User: The target is large ribosomal subunit protein uL29 from Acidovorax sp.: MTKSAELRQKDVAGLEAEIKSLQKAHFGLRMQKATQQLGNTATLKATRRDIARAKTILAEKQAAK

The starting antibody Fv is: VH: EVQLVESGGGLVQPGRSLRLSCAASGFTYDDTYTHWARQVPGKGLEWVSGIFSSSIFAEYADSVKGRFAMSRDNAKNSLYLEMNSLRTEDTALYYCAKIYFKETPDGVYYSSVWGQGTTVTVSS VL: DIQMTQSPSSLSASVGDRVTITCRASQSIFGFWSWYQQKPGKAPKLLINSVSSLQSGVPPWFSGSGSGTDFTLTISSLQPEDFATYYCQQLSYGSATFGQGTKVEIK

The predicted pose of the binder on its target:
């Protein structure tokens, strides 16, 4: 199941929880980069994209109601 | 240059409500954290609430949870603090502040911009 | 809420003195540490972000250090313009709490 397909199975509350979890993870990665502890910065970019995807799907679900 | 202007302060009775505004002008980065801080004259700074630009949820200090709510109006480039069930201990100068994050190959930096504050007085 | 304990609450010093202000968090911070300067009637000014990074225009006699729960602001040679109140701030995902402040006064 694709990442988008998994997200689309969630209800609004589930998507909001997922977005919050991703944003917290993203903040942690920034802190690691700021302290020179992040070895692979590709994860930072990937997490940013995951947040954008989840927000788009949330907006679609809210508009369908 | 980014400027922040707070407004909406005033004198209100305990138990009433007030809505503060924070209007941003000038060039703004889209990767920010905006927070409210308050200060009783001659006392220290206290964080009240804040929201990341990427977030759909605000966070609140324990002292104001359930009473205060943040909202935004993107058309006006403004953030609001709705303060309900006000108490005398909420009396303070309220600052709006933004932290701007900048990611570079060498690390993550940020800068901070503050408004001049708006005074809230809660008194009978 | 994460509590930030700053010490001392005030100090008196002479121009040229070395001043050290400490800040301790009630628990480990997964986030950023900053130091602010505030003069009477003015909004706070960011001095140091990310533990030790000086903001542009901040004099080189300011420095920051620390790890875990303990963080320090040092003014290696206090100047007349440095008499002010200093605050530490932690910025984590769920909060952005301040220490209670340290007032630095002329002796």
């Amino acid at each position: 199941m694709t990442k988008s397909a998994e997200l689309r199975q969630k209800d609004v509350a589930g998507l909001e929880a997922e977005i919050k979890s991703l944003q917290k993870a993203h903040f942690g990665l920034r802190m690691q980069k700021a302290t020179q502890q992040l070895g692979n910065t590709a994860t930072l970019k990937a997490t940013r994209r995951d947040i954008a995807r989840a927000k788009t799907i949330l907006a679609e679900k809210q508009a369908a109601k | 240059e980014v400027q922040l202007v707070e407004s909406g302060g005033g004198l209100v009775q305990p138990g009433r409500s007030l809505r503060l505004s924070c209007a941003a002008s000038g060039f703004t980065y889209d990767d920010t954290y905006t927070h409210w801080a308050r200060q009783v004259p001659g006392k220290g700074l206290e964080w009240v609430s804040g929201i990341f630009s990427s977030s759909i949820f605000a966070e609140y200090a324990d002292s104001v949870k359930g009473r205060f709510a943040m909202s935004r109006d993107n058309a006006k480039n403004s953030l609001y603090l709705e303060m309900n069930s006000l108490r005398t201990e909420d009396t303070a100068l309220y600052y709006c502040a933004k932290i701007y994050f900048k990611e570079t190959p060498d690390g993550v930096y940020y800068s901070s911009v503050w408004g001049q504050g708006t005074t809230v007085t809660v008194s009978s | 809420d994460i509590q930030m304990t700053q010490s001392p609450s005030s100090l008196s010093a002479s121009v040229g003195d070395r001043v050290t202000i400490t800040c301790r968090a009630s628990q480990s911070i997964f986030g950023f540490w900053s130091w602010y300067q505030q003069k009477p009637g003015k909004a706070p000014k960011l001095l140091i972000n990310s533990v030790s990074s000086l903001q542009s225009g901040v004099p080189p006699w300011f420095s920051g250090s620390g790890s875990g729960t303990d963080f320090t602001l040092t003014i290696s040679s206090l100047q007349p313009e440095d008499f002010a109140t200093y605050y530490c701030q932690q910025l984590s995902y769920g909060s952005a709490t301040f220490g209670q402040g340290t007032k630095v006064e002329i002796k």

Where is the site?

Expert: It is mainly helical, running from Glu16 to Gln37 and including Lys55. Antibody residues carry HC or LC, numbered sequentially along each chain; all others are the target's. Every structure and outcome here is a prediction, with no measurement behind it.

User: The starting model has no reliable pose to show contacts. If you tried HC D106T + HC G107T + LC F30I, what would you anticipate for binding?

Expert: A predicted improvement, making this the incumbent. LC Ile30 packs on Met31, both threonines graze Lys33, and HC Thr107 also brushes Ala34. Isoleucine plausibly suits the greasy methionine, but no change is tested alone.

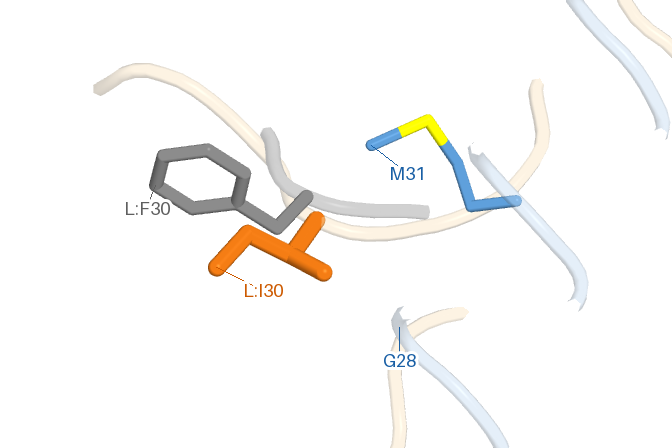
LC F30I near Gly28 and Met31, with the old side chain gray, the new orange and target residues blue. Here and below, any dashes link polar atoms that lie close in one sampled model; the text follows the consensus of the predictions, so the two can differ.

User: LC Leu91 rests on Phe27. Is LC L91R predicted to be harmful or helpful?

Expert: Harmful, and the pose becomes uncertain. A positive charge probably fits poorly in a hydrophobic contact surrounded by lysines and arginine.

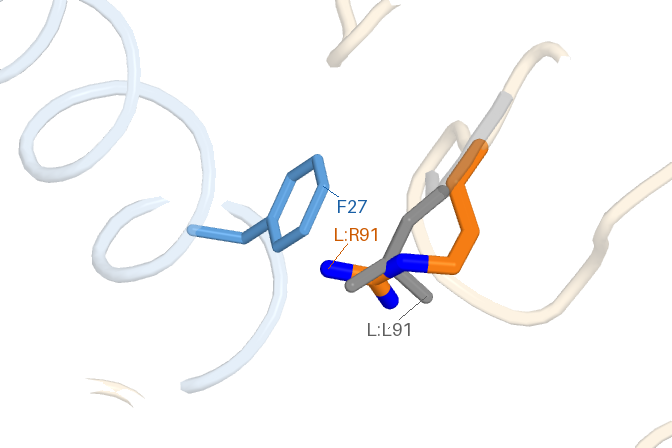
LC L91R beside Phe27.

User: HC Thr104 makes a backbone hydrogen bond to Lys33. LC Tyr93 lies against Lys20, Gln23, Lys24 and Phe27, hydrogen-bonding to Gln23. How does HC T104A + LC Y93K stack up against the incumbent?

Expert: Far behind in predicted binding, with no dependable pose. Replacing a ring with lysine beside two target lysines is the likelier cause, though the alanine may contribute.

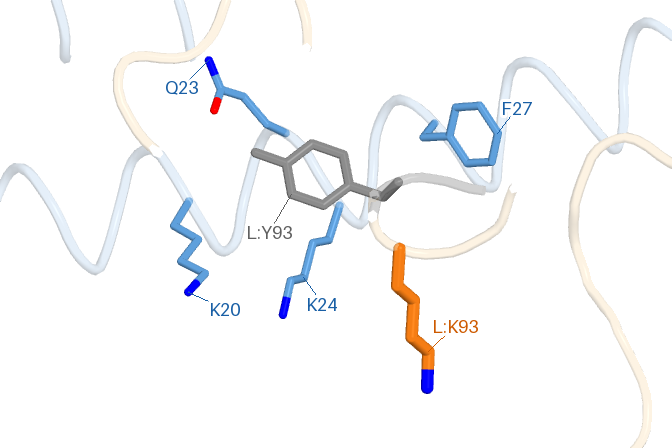
LC Y93K among Lys20, Gln23, Lys24 and Phe27.

User: HC Asp31 forms a salt bridge with Arg30, and HC Glu103 with Lys33 and Arg48; HC Ser53 has no consistent contact. Does HC D31A + HC S53N + HC E103N make the modelled binder stickier?

Expert: No, much less sticky, and its placement is unclear. Removing two acids from a basic surface probably explains it.

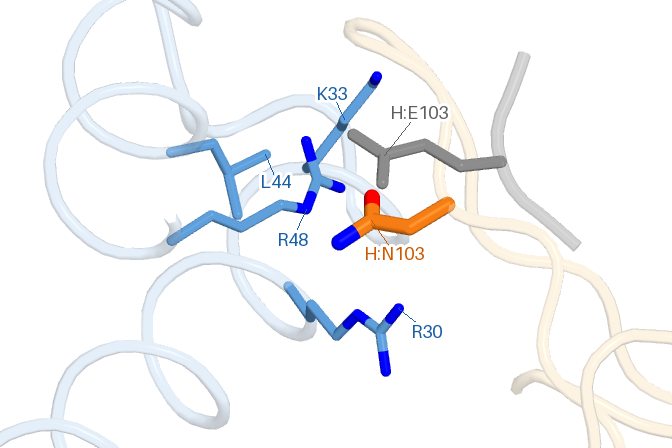
HC E103N overlaid on the earlier pose, with Arg30, Lys33, Leu44 and Arg48.

User: HC Ser55 only skims Gln23 and Lys55. Would HC S55G bind less well than the incumbent?

Expert: No, it is predicted to bind about as well, and is not kept. Glycine skims the same residues, suggesting the hydroxyl adds little.

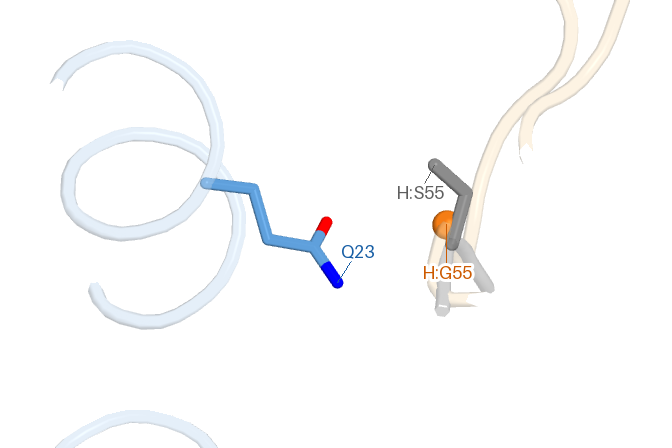
HC S55G near Gln23.

User: HC Ser54 has backbone hydrogen bonds to Gln23 and Lys55. Gain, loss or no change from HC S54Y?

Expert: A predicted gain, and it is carried forward. Tyrosine gives up the Lys55 bond but keeps the one to Gln23 and now packs against that residue. The added contact surface likely outweighs the loss.

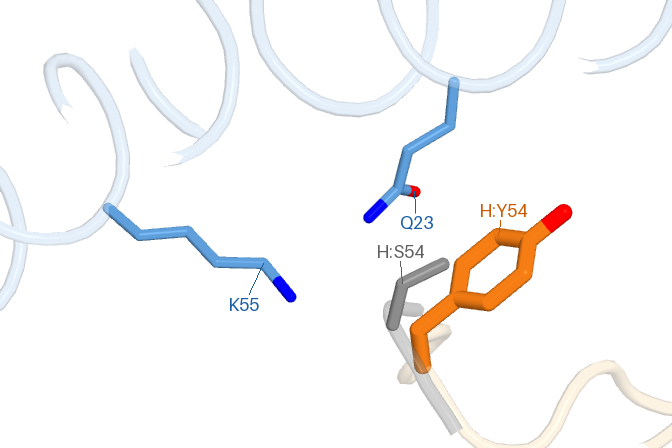
HC S54Y with Gln23 and Lys55.

User: HC Val108 nestles against Arg30, Lys33 and Ala34. What would you anticipate from HC V108G?

Expert: A decline in predicted binding. Glycine holds no lasting contact, and three other links go: HC Glu103 to Arg30, HC Thr104 to Lys33 and LC Leu91 to Phe27. New packing by HC Tyr54 on Ile51 and HC Ile56 on Ile19 and Lys55 does not compensate. The valine seems to brace the heavy chain's third binding loop, CDR-H3.

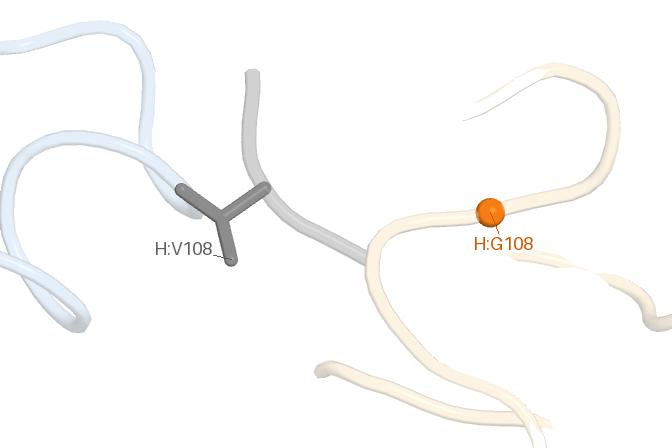
HC V108G, with the old binder overlaid on the new pose.

User: HC Phe52 sits against Phe27. Is HC F52S harmful or helpful?

Expert: Harmful, by prediction. Serine no longer engages the target, although HC Tyr54 picks up His26 and HC Ile56 picks up Ile19. Contact between the two rings appears to be worth more.

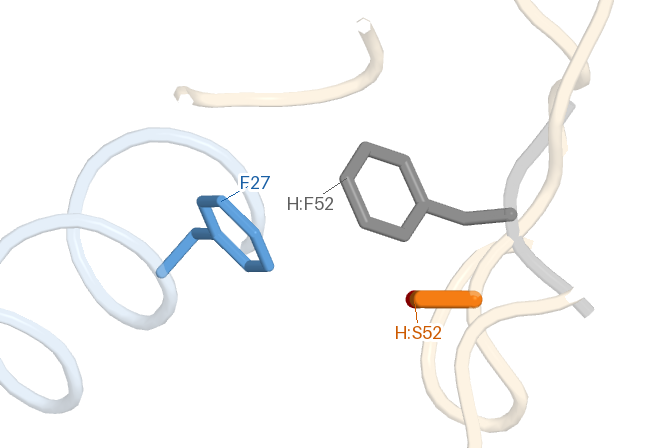
HC F52S beside Phe27.

User: LC Tyr93 still covers Lys20, Gln23, Lys24 and Phe27. How does LC Y93L compare with the incumbent?

Expert: It falls behind in computed binding. Leucine reaches only Lys24 and Phe27, and HC Glu59 loses its salt bridge to Lys20. Spanning these helical turns seems to take a broad ring.

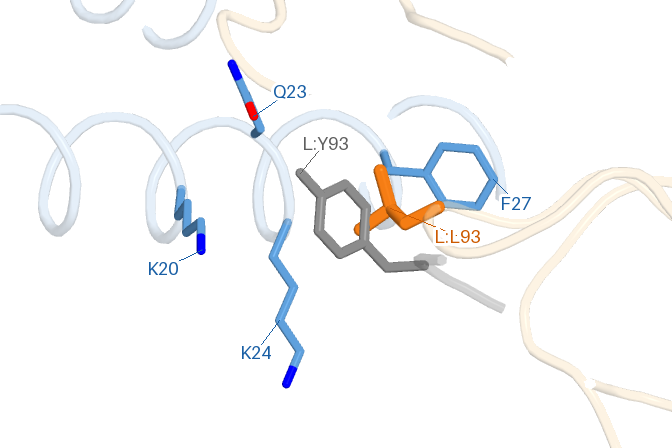
LC Y93L with Lys20, Gln23, Lys24 and Phe27.

User: HC Asp31 pairs with Arg30, HC Phe57 leans on Glu16, and LC Ser92 grazes Phe27. Does HC D31T + HC F57P + LC S92G make it stickier?

Expert: No, far less sticky in the prediction, with no settled pose. The lost charge, lost ring or altered backbone flexibility could each be responsible.

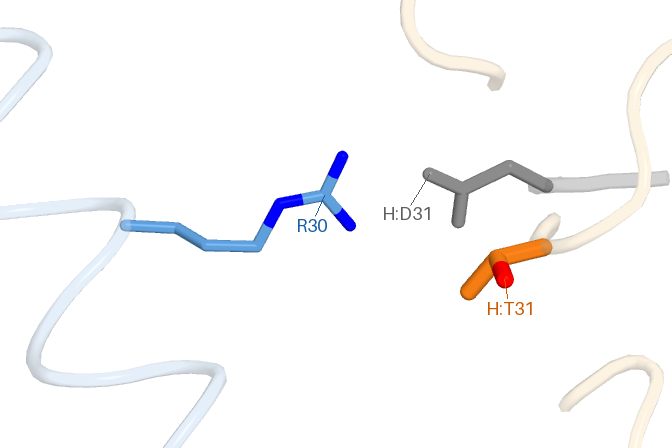
HC D31T overlaid on the earlier pose, near Arg30.

User: HC Phe101 packs against Arg30, and LC Phe32 against Phe27, Arg30, Met31 and Ala34. Would HC F101P + LC F32W bind less well?

Expert: Yes, it is expected to bind much less well, and cannot be placed reliably. Proline may distort CDR-H3, or tryptophan may overfill a snug spot.

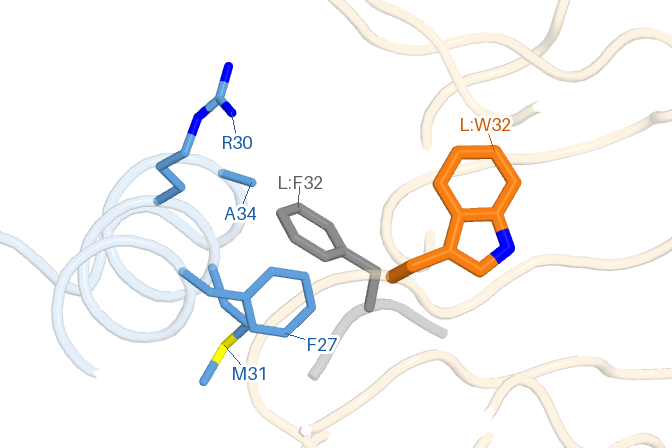
LC F32W overlaid on the earlier pose, with Phe27, Arg30, Met31 and Ala34.

User: Besides HC Asp31 bridging to Arg30, HC Thr107 brushes Lys33, Ala34 and Gln36, and LC Gly31 brushes Phe27 and Met31. Gain, loss or no change from HC D31E + HC T107Y + LC G31L?

Expert: A large predicted loss, leaving the pose unresolved. The charge survives, but all three residues grow, so crowding or a misaligned salt bridge is possible.

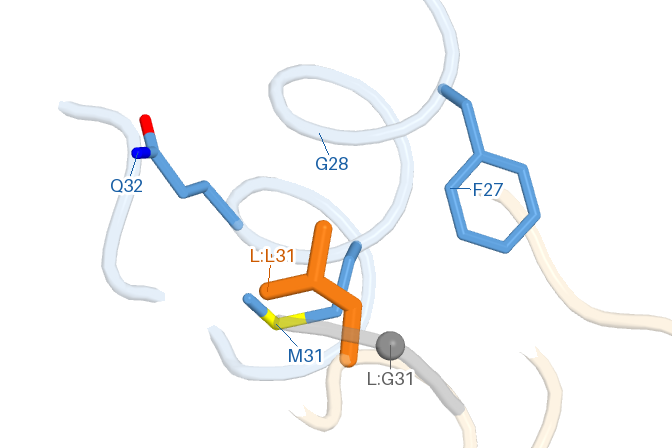
LC G31L overlaid on the earlier pose, with Phe27, Gly28, Met31 and Gln32.

User: LC Ser92 grazes Phe27, while LC Tyr93 spans Lys20, Gln23, Lys24 and Phe27. What would you anticipate from LC S92T + LC Y93F?

Expert: An improvement in predicted binding, giving a new incumbent. Both residues keep the same partners, so the contacts don't explain the gain. The tyrosine hydroxyl does appear dispensable.

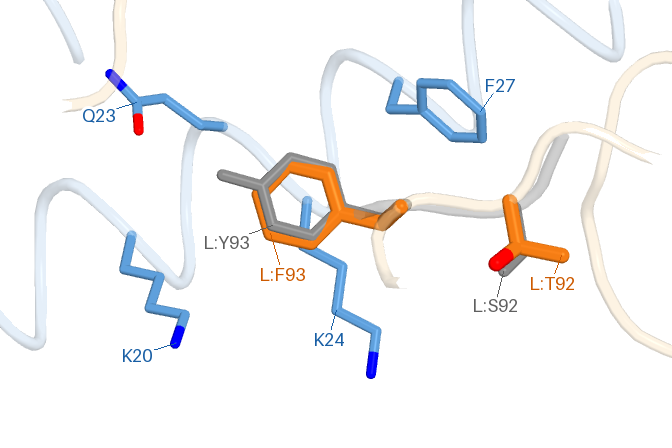
LC S92T + LC Y93F with Lys20, Gln23, Lys24 and Phe27.

User: LC Thr92 has just that light touch on Phe27. Is LC T92N harmful or helpful?

Expert: Neither; it is roughly neutral in the model, and threonine stays. Asparagine touches Phe27 just as lightly, suggesting some tolerance for small polar residues.

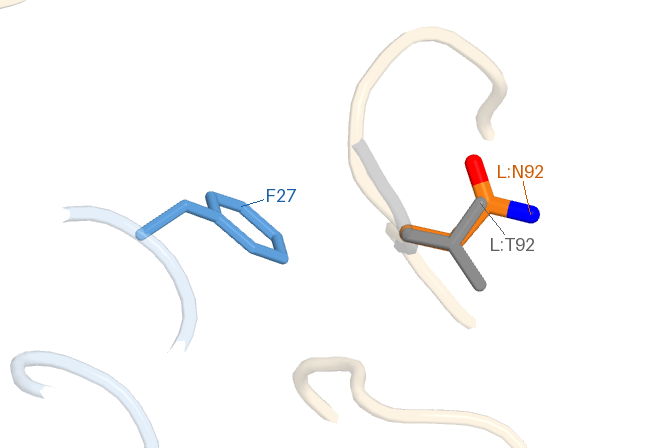
LC T92N near Phe27.

User: HC Phe101 rests on Arg30, LC Ser50 skims Ala34, and LC Phe93 covers Lys20, Gln23, Lys24 and Phe27. How does HC F101L + LC S50Q + LC F93Y stack up?

Expert: It is predicted to trail far behind. HC Leu101 shifts to Phe27, LC Gln50 finds no stable partner, LC Tyr93 misses Lys20, and LC Phe32 loses Arg30. Earlier incumbents tolerate that tyrosine, so reduced packing around Arg30 may matter more.

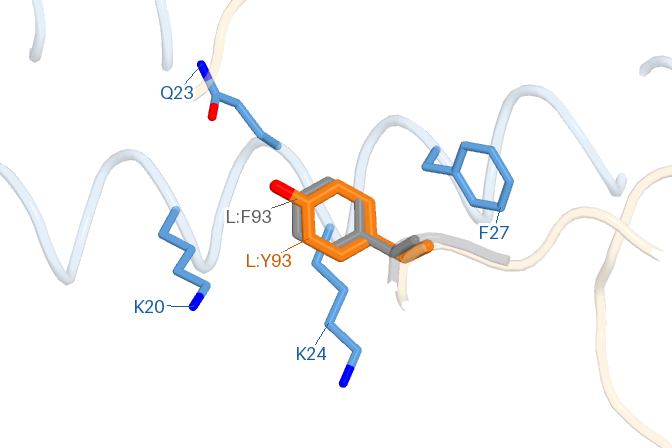
LC F93Y with Lys20, Gln23, Lys24 and Phe27.

User: HC Glu103 forms salt bridges with Arg30, Lys33 and Arg48; LC Gly94 has no regular contact. Does HC E103D + LC G94D make it stickier?

Expert: Yes, stickier by prediction, and both are kept. HC Asp103 retains Arg30 and Lys33 but drops Arg48, while LC Asp94 pairs with Lys24. HC Ile56 also gains Glu16, and HC Phe57 gains Lys20. The extra acid plausibly helps on this basic helix, though its effect is not isolated.

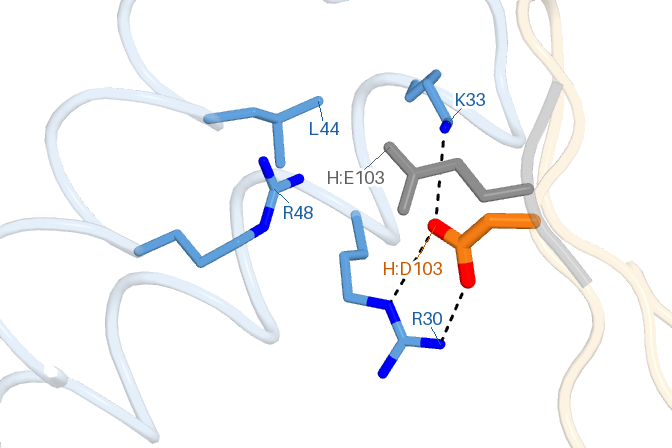
HC E103D with Arg30, Lys33, Leu44 and Arg48.

User: HC Lys102 and HC Ser111 make no persistent contact, and LC Gly31 brushes Phe27 and Met31. Would HC K102F + HC S111T + LC G31M bind less well?

Expert: No, it is predicted to bind better, and becomes the incumbent. The new HC residues stay off the target, and LC Met31 only grazes the target's Met31. However, HC Phe101 now packs on Phe27, and LC Ile30 trades Gly28 for Gln32. The benefit may be indirect, through loop shape or reduced positive charge.

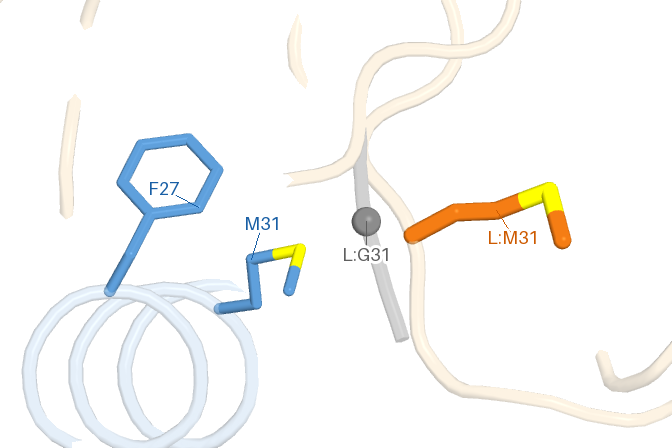
LC G31M near the target's Phe27 and Met31.

User: HC Asp31 still holds its salt bridge to Arg30. Gain, loss or no change from HC D31V?

Expert: A predicted loss. Valine hardly reaches Arg30 and cannot pair with its charge. As a lone change, this supports a real role for the aspartate in the modelled interface.

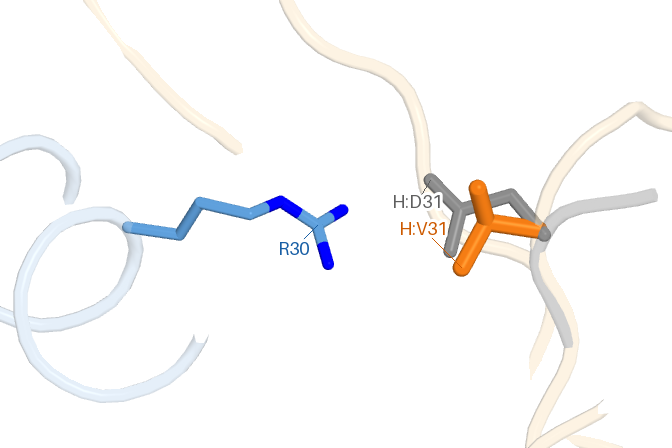
HC D31V beside Arg30.

User: Which design comes out best overall?

Expert: The incumbent from round 17, which has a well-defined pose and far better predicted binding than the start: VH: EVQLVESGGGLVQPGRSLRLSCAASGFTYDDTYTHWARQVPGKGLEWVSGIFSYSIFAEYADSVKGRFAMSRDNAKNSLYLEMNSLRTEDTALYYCAKIYFFDTPTTVYYTSVWGQGTTVTVSS VL: DIQMTQSPSSLSASVGDRVTITCRASQSIIMFWSWYQQKPGKAPKLLINSVSSLQSGVPPWFSGSGSGTDFTLTISSLQPEDFATYYCQQLTFDSATFGQGTKVEIK

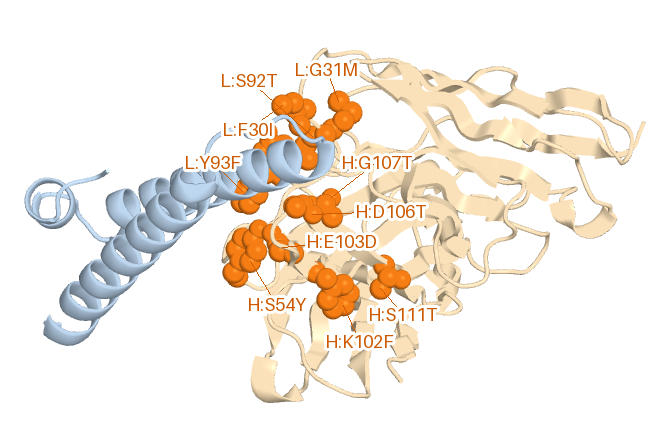
The final complex, with the target pale blue, the binder pale orange and side chains that differ from the start as orange spheres.

User: What does this target want from a binder?

Expert: The predictions favor a hydrophobic cluster around Phe27, edged with acids. Phe27 takes rings at HC 52, HC 101, LC 32 and LC 93, plus leucine at LC 91. HC Val108 covers Arg30 and Ala34, LC Ile30 covers Met31, and HC Tyr54 lies along Gln23. The acids meet the basic residues: HC Asp31 with Arg30, HC Asp103 with Arg30 and Lys33, LC Asp94 with Lys24, and HC Glu59 with Lys20.

The predictions disfavor positive charge near Phe27, removing the aspartate at HC 31, and shrinking HC Phe52, HC Val108 or the ring at LC 93. Prolines at HC 57 and HC 101 and tryptophan at LC 32 also look risky, though each appears only alongside other changes.